# Designing a minibinder for a cysteine desulfurase

The target is cysteine desulfurase from Firmicutes bacterium ADurb.Bin467; the sequence shown may be one domain of it.

Target sequence: MDASGLMEKKLYMVRRFLEAVPEALVNGPEPERGAPHILNMSFPNVRGETLLHALEAEGVYASTGSACSSRKKKVSPVLLAMGISPDRAECALRFSLSPHTELEEIDRAAEALREIYPKLKRFQRR

Starting minibinder, 82 residues: MAKLKLVDGEEYELDEIDVIEGASMVLAYEKGKMPNIKVDPKNVLELLKVILDYIDEHGAENIFSKEEIERMKKLVKKLEKQ

The two are predicted to dock like this:
């Protein structure tokens, strides 16, 4: 049993995020089979950088999952190597959890997603 | 920083979190738990090499079990035969 409850927090996050954005996609293995402190999800039709910026304004922190690069690419090479399409990878965010992550923080992030994602999807230009 | 070159010819830099995430995905791939769409085995092989080089350099036995490391090494050999 995970003494820190980290996997349980990850699974809770997945559930709340999918409730908030039903069209979101989990990238990688089933959440319970991957690293307990990392959740990677794509939010279709909204660039990850755009969604990240809006979430940070609400106090929710994530990353695009890419190391700093002078080539201006915001797409995770791990996702690309594992066959995730470039379009899907471009909409991906990586969320980190720690033993100090509280369920209320996960709830706040889910509510922020519910409010923000539909608005950004409407404004996203091709 | 580790460097990954994919079949598209592009080179990427990976940090430690990328390596951990990549290992979890590669191990799922080895078990047939990843969708088998558009995956190029050469990309998986290159990612595996970068992960294993990182483990050798940093002594990542605290992050990955000996069993996980051996599975990745066996997968490298399997993919090199294809």
């Amino acid at each position: 049993m995970d003494a820190s409850g980290l996997m349980e927090k990850k699974l809770y996050m997945v559930r709340r995020f999918l409730e908030a954005v039903p069209e979101a996609l989990v990238n990688g293995p089933e959440p319970e089979r991957g690293a307990p402190h990392i959740l990677n999800m794509s939010f279709p039709n909204v660039r990850g950088e755009t969604l990240l910026h809006a979430l940070e304004a609400e106090g929710v922190y994530a990353s695009t999952g890419s190391a700093c690069s002078s080539r201006k690419k915001k797409v995770s090479p791990v996702l690309l190597a594992m066959g995730i399409s470039p379009d899907r990878a471009e909409c991906a965010l990586r969320f980190s959890l720690s033993p100090h992550t509280e369920l209320e923080e996960i709830d706040r992030a889910a509510e922020a997603l519910r409010e923000i994602y539909p608005k950004l999807k409407r404004f996203q230009r091709r | 920083m580790a460097k990954l070159k994919l079949v598209d010819g592009e080179e990427y830099e990976l940090d430690e979190i990328d390596v951990i995430e990549g290992a979890s995905m590669v191990l799922a791939y080895e078990k047939g738990k990843m969708p088998n769409i558009k995956v190029d085995p050469k990309n998986v092989l290159e990612l595996l090499k970068v992960i294993l080089d990182y483990i050798d350099e940093h002594g990542a036995e605290n992050i990955f079990s000996k069993e996980e490391i051996e599975r990745m090494k066996k997968l490298v050999k399997k993919l090199e035969k294809q």

Every structure and contact here is computed, not measured, and each change in binding is a structure prediction model's scoring of the interface for that variant.

## Helix 1, the strands and the loop

The first design joins E21S + V26F, both on the binder's helix 1. It is predicted to destabilize the complex strongly, so the starting design remains the incumbent. Glu21 packs on target Ile38, hydrogen-bonds to target Asn40 and forms a salt bridge with target Arg94; Val26 only grazes target Met82. Serine has no charge to offer Arg94, a likely part of the loss. The variant has no reliable predicted pose, so its new contacts can't be read, and the two mutations can't be separated.

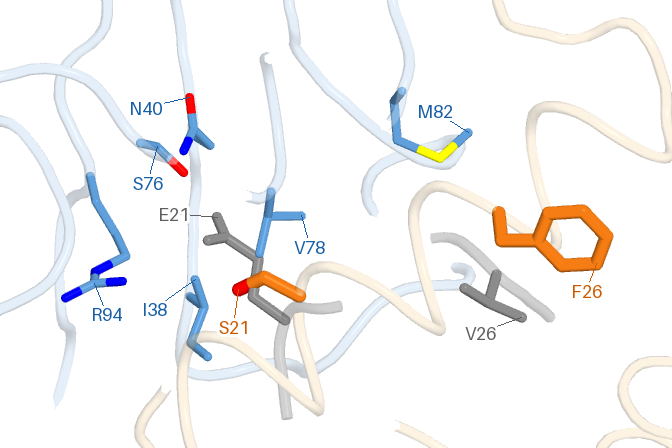
E21S + V26F, with the old side chains in gray, the new ones in orange and target residues including Ile38, Asn40, Met82 and Arg94 in blue. Here and below, any dashes link polar atoms that lie close in one sampled model; a bond that most other predictions lack is treated as absent in the text.

Next comes L4W + M34E, one mutation in strand 1 and one in the loop after helix 1. This is another large predicted loss, and the incumbent stands. In the incumbent, Leu4 packs on target Pro77, and Met34 on target Gly28 and Pro29. Glutamate puts a charge where a nonpolar side chain sat, which probably suits that surface poorly. Again the model settles on no dependable pose, and the share owed to Trp4 is unknown.

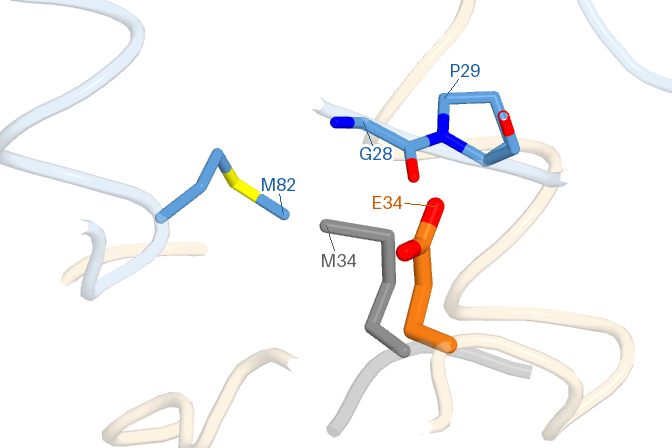
M34E, shown with target Gly28, Pro29 and Met82.

Y12R + N43T changes strand 2 and helix 2. By the score it is far inferior to the incumbent, which is kept. Tyr12 lies against target Pro77 and Leu80, while Asn43 packs on target Ala81. Arginine replaces an aromatic ring with a positive charge, and target Arg71, Lys72 and Lys73 are in the same region, so repulsion may contribute. With the pose uncertain, this remains a guess, and N43T may matter too.

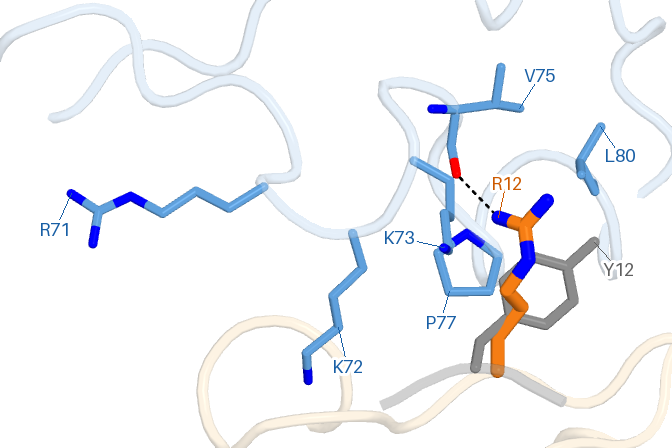
Y12R, shown with target Arg71, Lys72, Lys73, Val75, Pro77 and Leu80.

## Along helix 1 and into the loop

E10S + I17L pairs a strand 2 position with one near the start of helix 1. The score barely moves, and the incumbent stays. Glu10 has no steady target contact before or after. Ile17 packs on target Arg94; Leu17 makes only light contact with target Ile38, Arg94 and Ser96, and Tyr12 loses its packing on target Leu80. These contacts alone would suggest a loss, so they don't explain the level result.

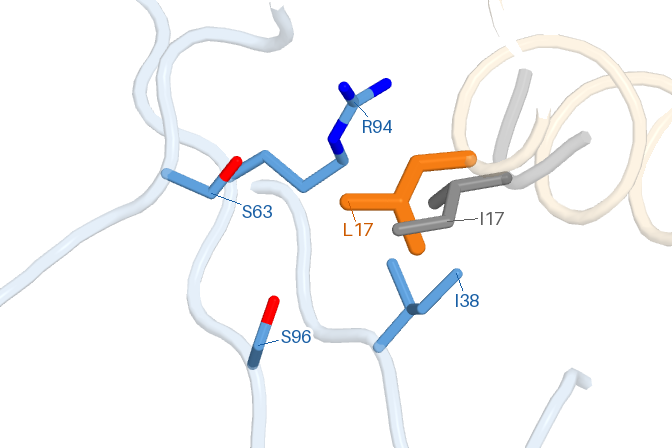
I17L, shown with target Ile38, Ser63, Arg94 and Ser96.

Y29H is a single mutation on helix 1. It is predicted to leave the complex about as stable as before, and it is not carried forward. Tyr29 packs on target Met82, and so does His29. Both are flat aromatic rings, which may be why the swap is tolerated, although Leu4 loses its contact with target Pro77 and Val44 its contact with Met82.

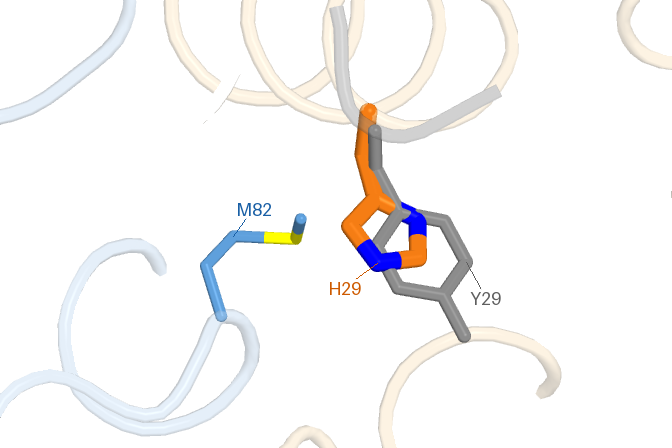
Y29H, shown with target Met82.

I37V + K38P alters two neighboring loop residues. No clear gain or loss is predicted, and the incumbent remains. Ile37 and Lys38 both touch target Gly83 lightly. Val37 settles against that glycine more firmly, while Pro38 still only brushes it. Glycine has no side chain to grip, so little may be at stake here.

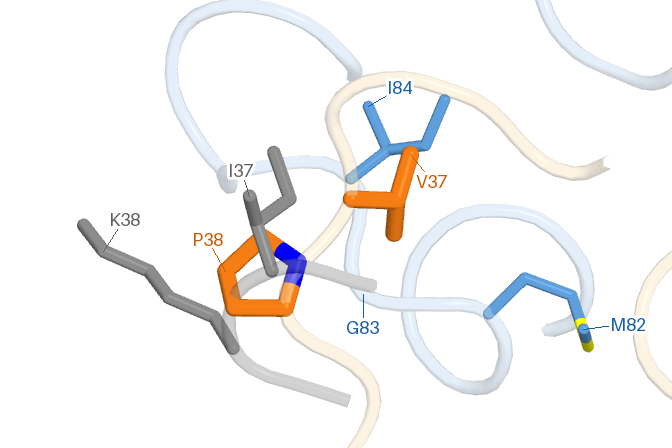
I37V + K38P, shown with target Met82, Gly83 and Ile84.

I20S + N43Y returns to helix 1 and helix 2. The predicted loss is large, and the incumbent is retained. Ile20 makes slight contact with target Ala35, His37 and Ile38; Asn43 packs on target Ala81. Serine gives up most of isoleucine's nonpolar surface, and tyrosine is much bulkier than asparagine. Either could be to blame, and the model offers no trustworthy pose to decide between them.

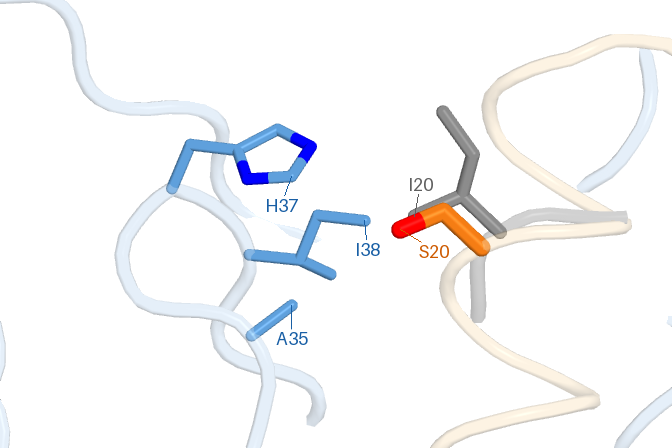
I20S, shown with target Ala35, His37 and Ile38.

V26E revisits Val26, this time alone. The score is essentially unchanged, and the incumbent holds. Valine barely reaches target Met82, whereas Glu26 packs on it. Extra contact from the longer side chain may offset the cost of placing a charge beside a nonpolar methionine.

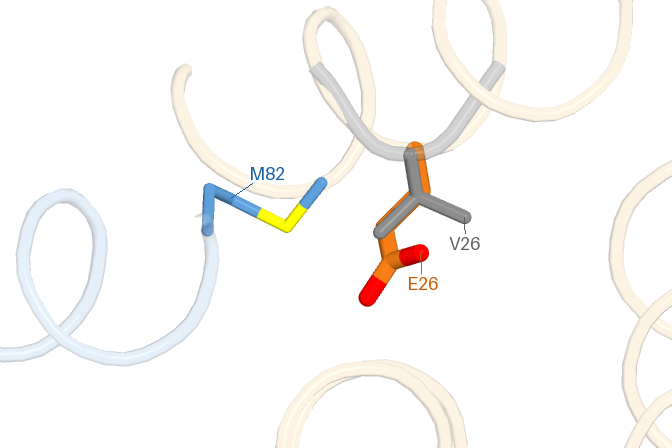
V26E, shown with target Met82.

## From target Arg94 to target Met82

I17M + K33E combines the start of helix 1 with the loop after it. This design is superior by the score and becomes the incumbent, so Met17 and Glu33 are carried forward. Ile17 packs on target Arg94; Met17 packs on target Ile38 instead. Lys33 had only light contact with target Arg33, a like-charged partner, while Glu33 packs on that arginine and forms a salt bridge with it. The charge reversal is a plausible source of the gain, but the mutations are never tested apart.

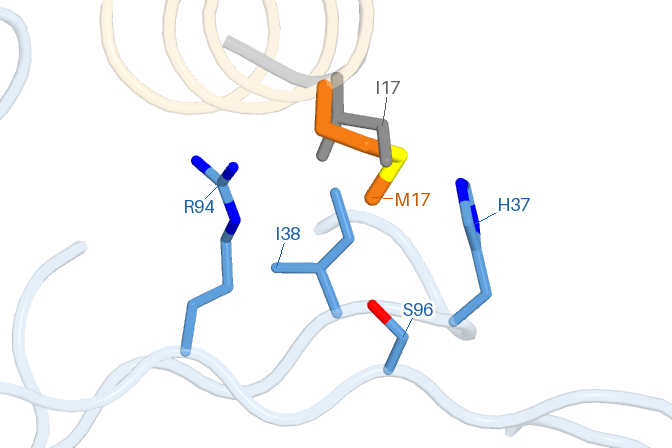
I17M, shown with target His37, Ile38, Arg94 and Ser96.

D15Y, in the loop before helix 1, is tried alone. It scores level with the incumbent, which is kept. Asp15 forms a salt bridge with target Arg94; Tyr15 abandons it and packs on target Ala67. The new nonpolar contact may roughly pay for the lost charge pairing, particularly as other binder acids still lie near Arg94.

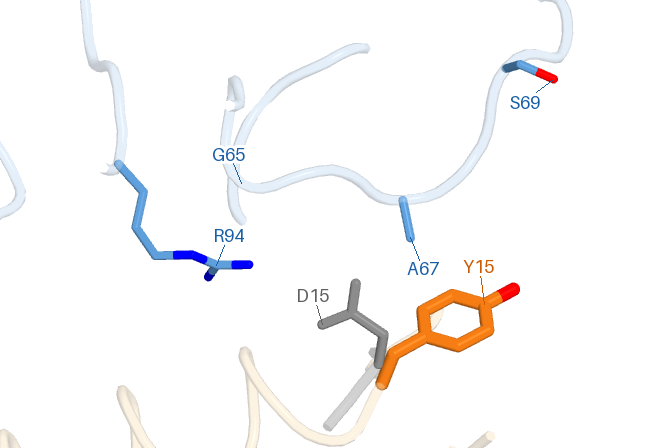
D15Y, shown with target Gly65, Ala67, Ser69 and Arg94.

D15T + M34L changes that same aspartate together with Met34. The pair is predicted to destabilize the complex, and the incumbent stays. Thr15 only grazes target Arg94, with no salt bridge. Leu34 still packs on target Gly28 and Pro29 but no longer on target Met82, and Ser24 loses its hydrogen bond to the backbone of target Ala35. Threonine, unlike tyrosine, brings no sizable new contact to replace the lost charge; how much Leu34 adds to the loss is unresolved.

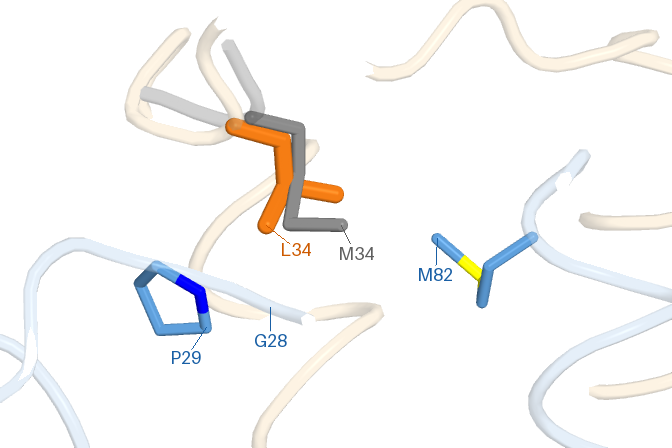
M34L, shown with target Gly28, Pro29 and Met82.

L47H is a lone mutation in helix 2. By the score it is inferior, and Leu47 is kept. Leu47 packs on target Val78, Ala81 and Met82. His47 keeps the first two but loses Met82, as does Val44 nearby. Histidine is more polar than leucine, which probably makes it a weaker partner for this greasy patch.

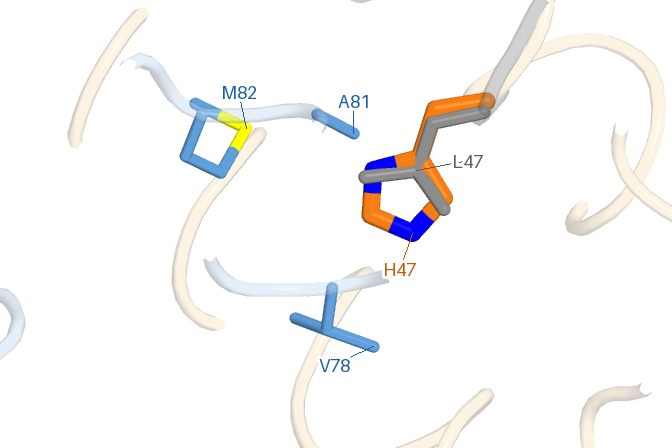
L47H, shown with target Val78, Ala81 and Met82.

## Strand 2 and the start of helix 1

E13Y is a single mutation in strand 2. It brings a predicted gain, and Tyr13 joins the incumbent. Glu13 only skims target Arg71 and Pro77, whereas Tyr13 packs on target Cys68. Nearby, Glu10 now packs on Arg71 and forms a salt bridge with it. The aromatic surface probably helps, perhaps along with Glu10's new pairing.

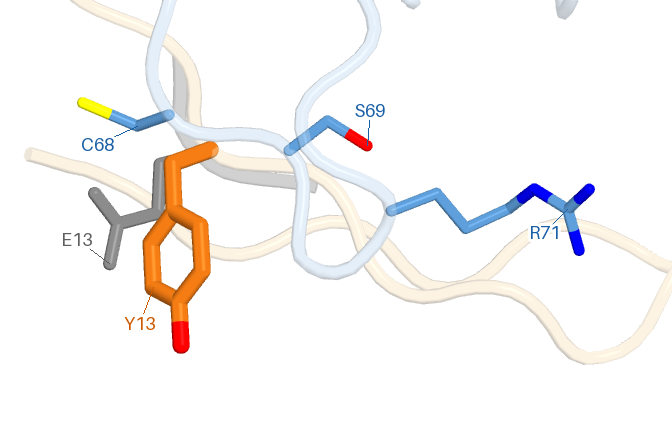
E13Y, shown with target Cys68, Ser69 and Arg71.

D18S + I37Q pairs helix 1 with the loop. It is predicted to stabilize the complex further, and both mutations are carried forward. Asp18 has a salt bridge with target Arg94; Ser18 has a hydrogen bond to it instead. Gln37 gives up Ile37's packing on target Gly83. Meanwhile Leu14 gains packing on target Val78, and Met17 on Arg94. With Asp15 and Glu21 still pairing with Arg94, a third acid may be dispensable, though the gain can't be assigned to either mutation.

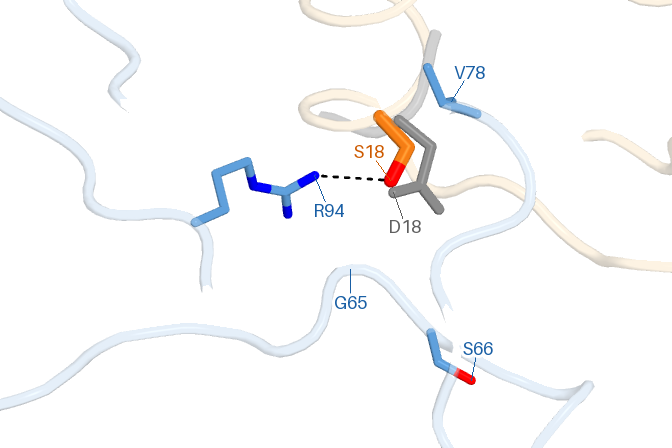
D18S, shown with target Gly65, Ser66, Val78 and Arg94.

L6Y + S18Y places two tyrosines, one in strand 1 and one in helix 1. The design is far inferior by the score, and the incumbent is unchanged. Leu6 packs on target Leu80 and Ala81, but Tyr6 finds no lasting partner. Tyr18 trades the hydrogen bond to Arg94 for packing on target Pro77 and Val78. Leu14 loses both of those residues, and Tyr12 shifts from Leu80 to target Ala67. The larger side chains may crowd out existing contacts.

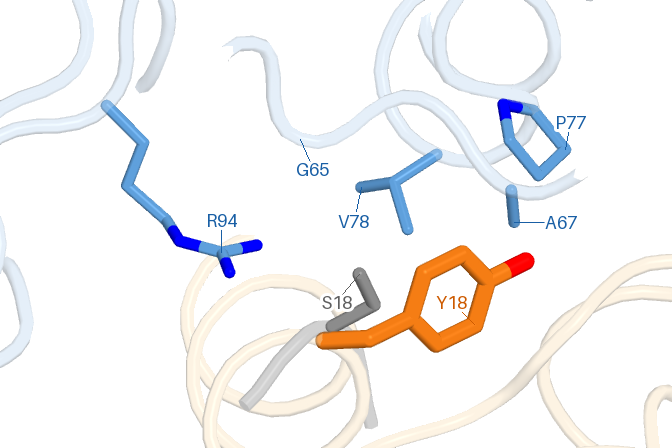
S18Y, in the design that also carries L6Y, shown with target Gly65, Ala67, Pro77, Val78 and Arg94.

S18Y + N43W tests Tyr18 again, now with a tryptophan in helix 2. A large loss is predicted, and the incumbent remains. Tyr18 makes hydrogen bonds to the backbone of target Gly65 and Ser66 and packs on Gly65, Pro77 and Val78. Trp43 still packs on target Ala81. Yet Tyr12 loses Leu80, and both Met17 and Glu21 lose packing on Arg94. Local contacts gained by a bulky residue evidently don't guarantee a better interface, and the blame can't be divided.

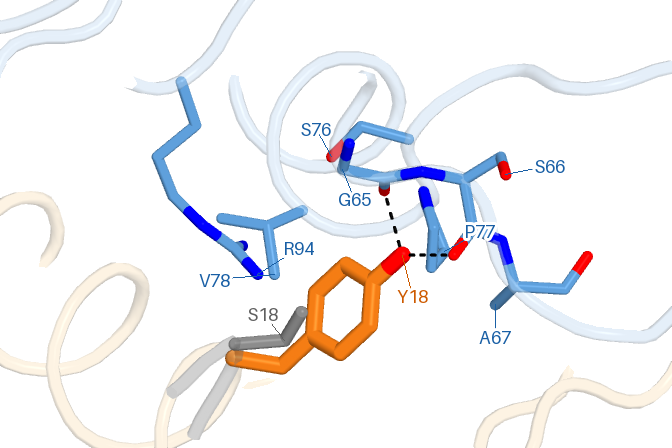
S18Y, in the design that also carries N43W, shown with target Gly65, Ser66, Pro77, Val78 and Arg94.

## Glu21 and its surroundings

Y13E + E21D restores the original Glu13 and shortens the acid at position 21. The result is a predicted loss, and the incumbent is kept. Glu13 only brushes target Ala67 and Pro77, without Tyr13's packing on Cys68. Asp21 still packs on Ile38 and Arg94 and hydrogen-bonds to Asn40, but the salt bridge with Arg94 is gone, perhaps because aspartate is shorter. Met17 also loses Arg94, and Pro35 loses target Gly28. Undoing E13Y probably accounts for part of the loss.

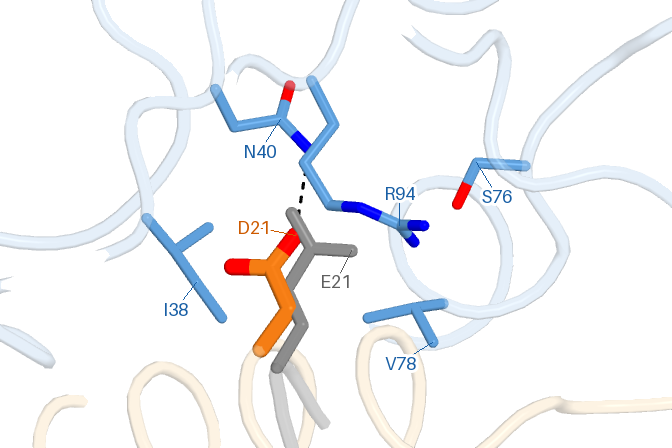
E21D, shown with target Ile38, Asn40, Ser76, Val78 and Arg94.

E21G + V26T changes two helix 1 positions. It is predicted to destabilize the complex strongly, and the incumbent stands. Gly21 barely meets Ile38 and loses both Asn40 and Arg94, since it has no side chain to reach them. Thr26 packs on Met82 just as Val26 does, so the contacts point to position 21, without proving it. Met34 also loses target Pro29.

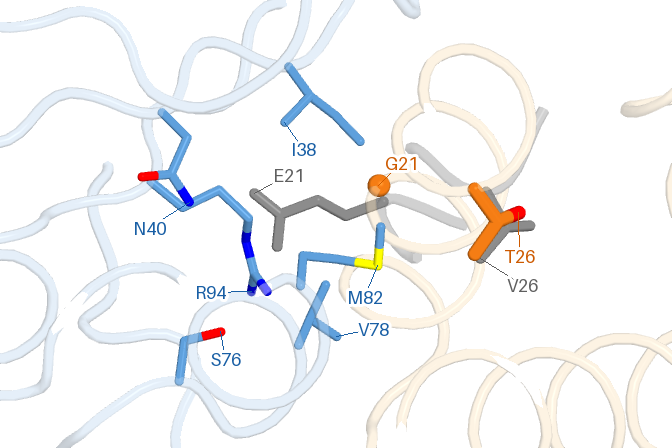
E21G + V26T, shown with target Ile38, Asn40, Met82 and Arg94.

D15Y + N43Y puts a tyrosine in the loop and another in helix 2. It is inferior to the incumbent by the score and is set aside. Tyr15 again swaps the Arg94 salt bridge for packing on Ala67. Tyr43 packs on Ala81, as Asn43 does, while Tyr12 loses Leu80. D15Y alone was neutral in an earlier incumbent, so suspicion falls on Tyr43 or on the changed background.

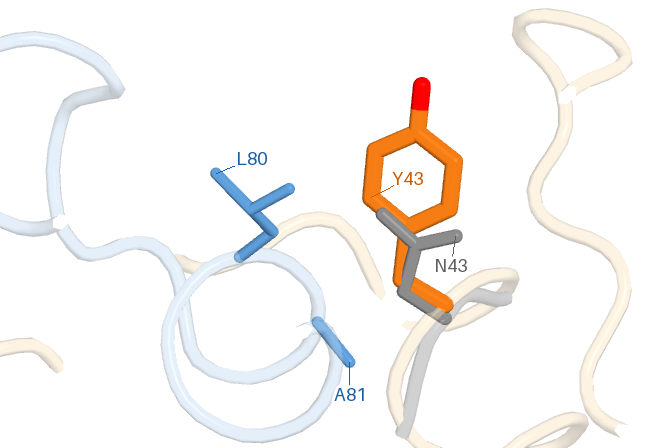
N43Y, shown with target Leu80 and Ala81.

## The complete interface

The best design overall is therefore the one carrying E13Y + I17M + D18S + K33E + I37Q, and its predicted gain over the starting design is large.

Final design: MAKLKLVDGEEYYLDEMSVIEGASMVLAYEKGEMPNQKVDPKNVLELLKVILDYIDEHGAENIFSKEEIERMKKLVKKLEKQ

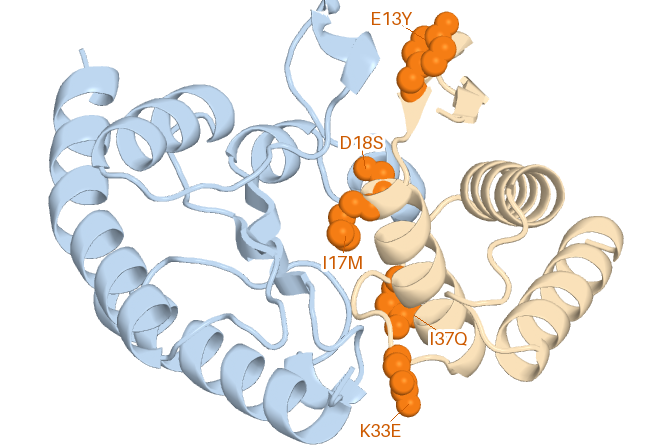
The whole final complex, with the target in pale blue, the binder in pale orange and the side chains that differ from the start as orange spheres.

## What this target wants from a binder

The predictions favor a nonpolar face against target Pro77, Val78, Leu80, Ala81 and Met82, supplied by Leu4, Leu6, Tyr12, Leu14, Met25, Tyr29, Val44 and Leu47. Leu47 has the clearest support, since histidine there loses on its own. Replacing Leu4, Leu6 or Tyr12 also accompanies losses, but always beside another mutation. The edge of this face is more forgiving: Y29H and V26E are each neutral alone.

Target Arg94 favors acidic partners. Glu21 looks most valuable, as serine, aspartate and glycine all appear in losing designs, though never alone. Asp15 is more replaceable, and position 18 does well with a small serine; tyrosine there fails twice, each time in company. Target Arg33 appears to favor an acid such as Glu33, and target Cys68 an aromatic such as Tyr13, the one beneficial mutation isolated by itself.

Met17 and Gln37 belong to winning pairs, so their own value is unsettled. Met34 is best left alone, since both replacements come with losses, and so is Asn43, where threonine, tyrosine and tryptophan all sit in losing pairs. What to avoid, then, is polarity in the nonpolar center, loss of the acid at position 21, and bulk that gains one contact while displacing its neighbors.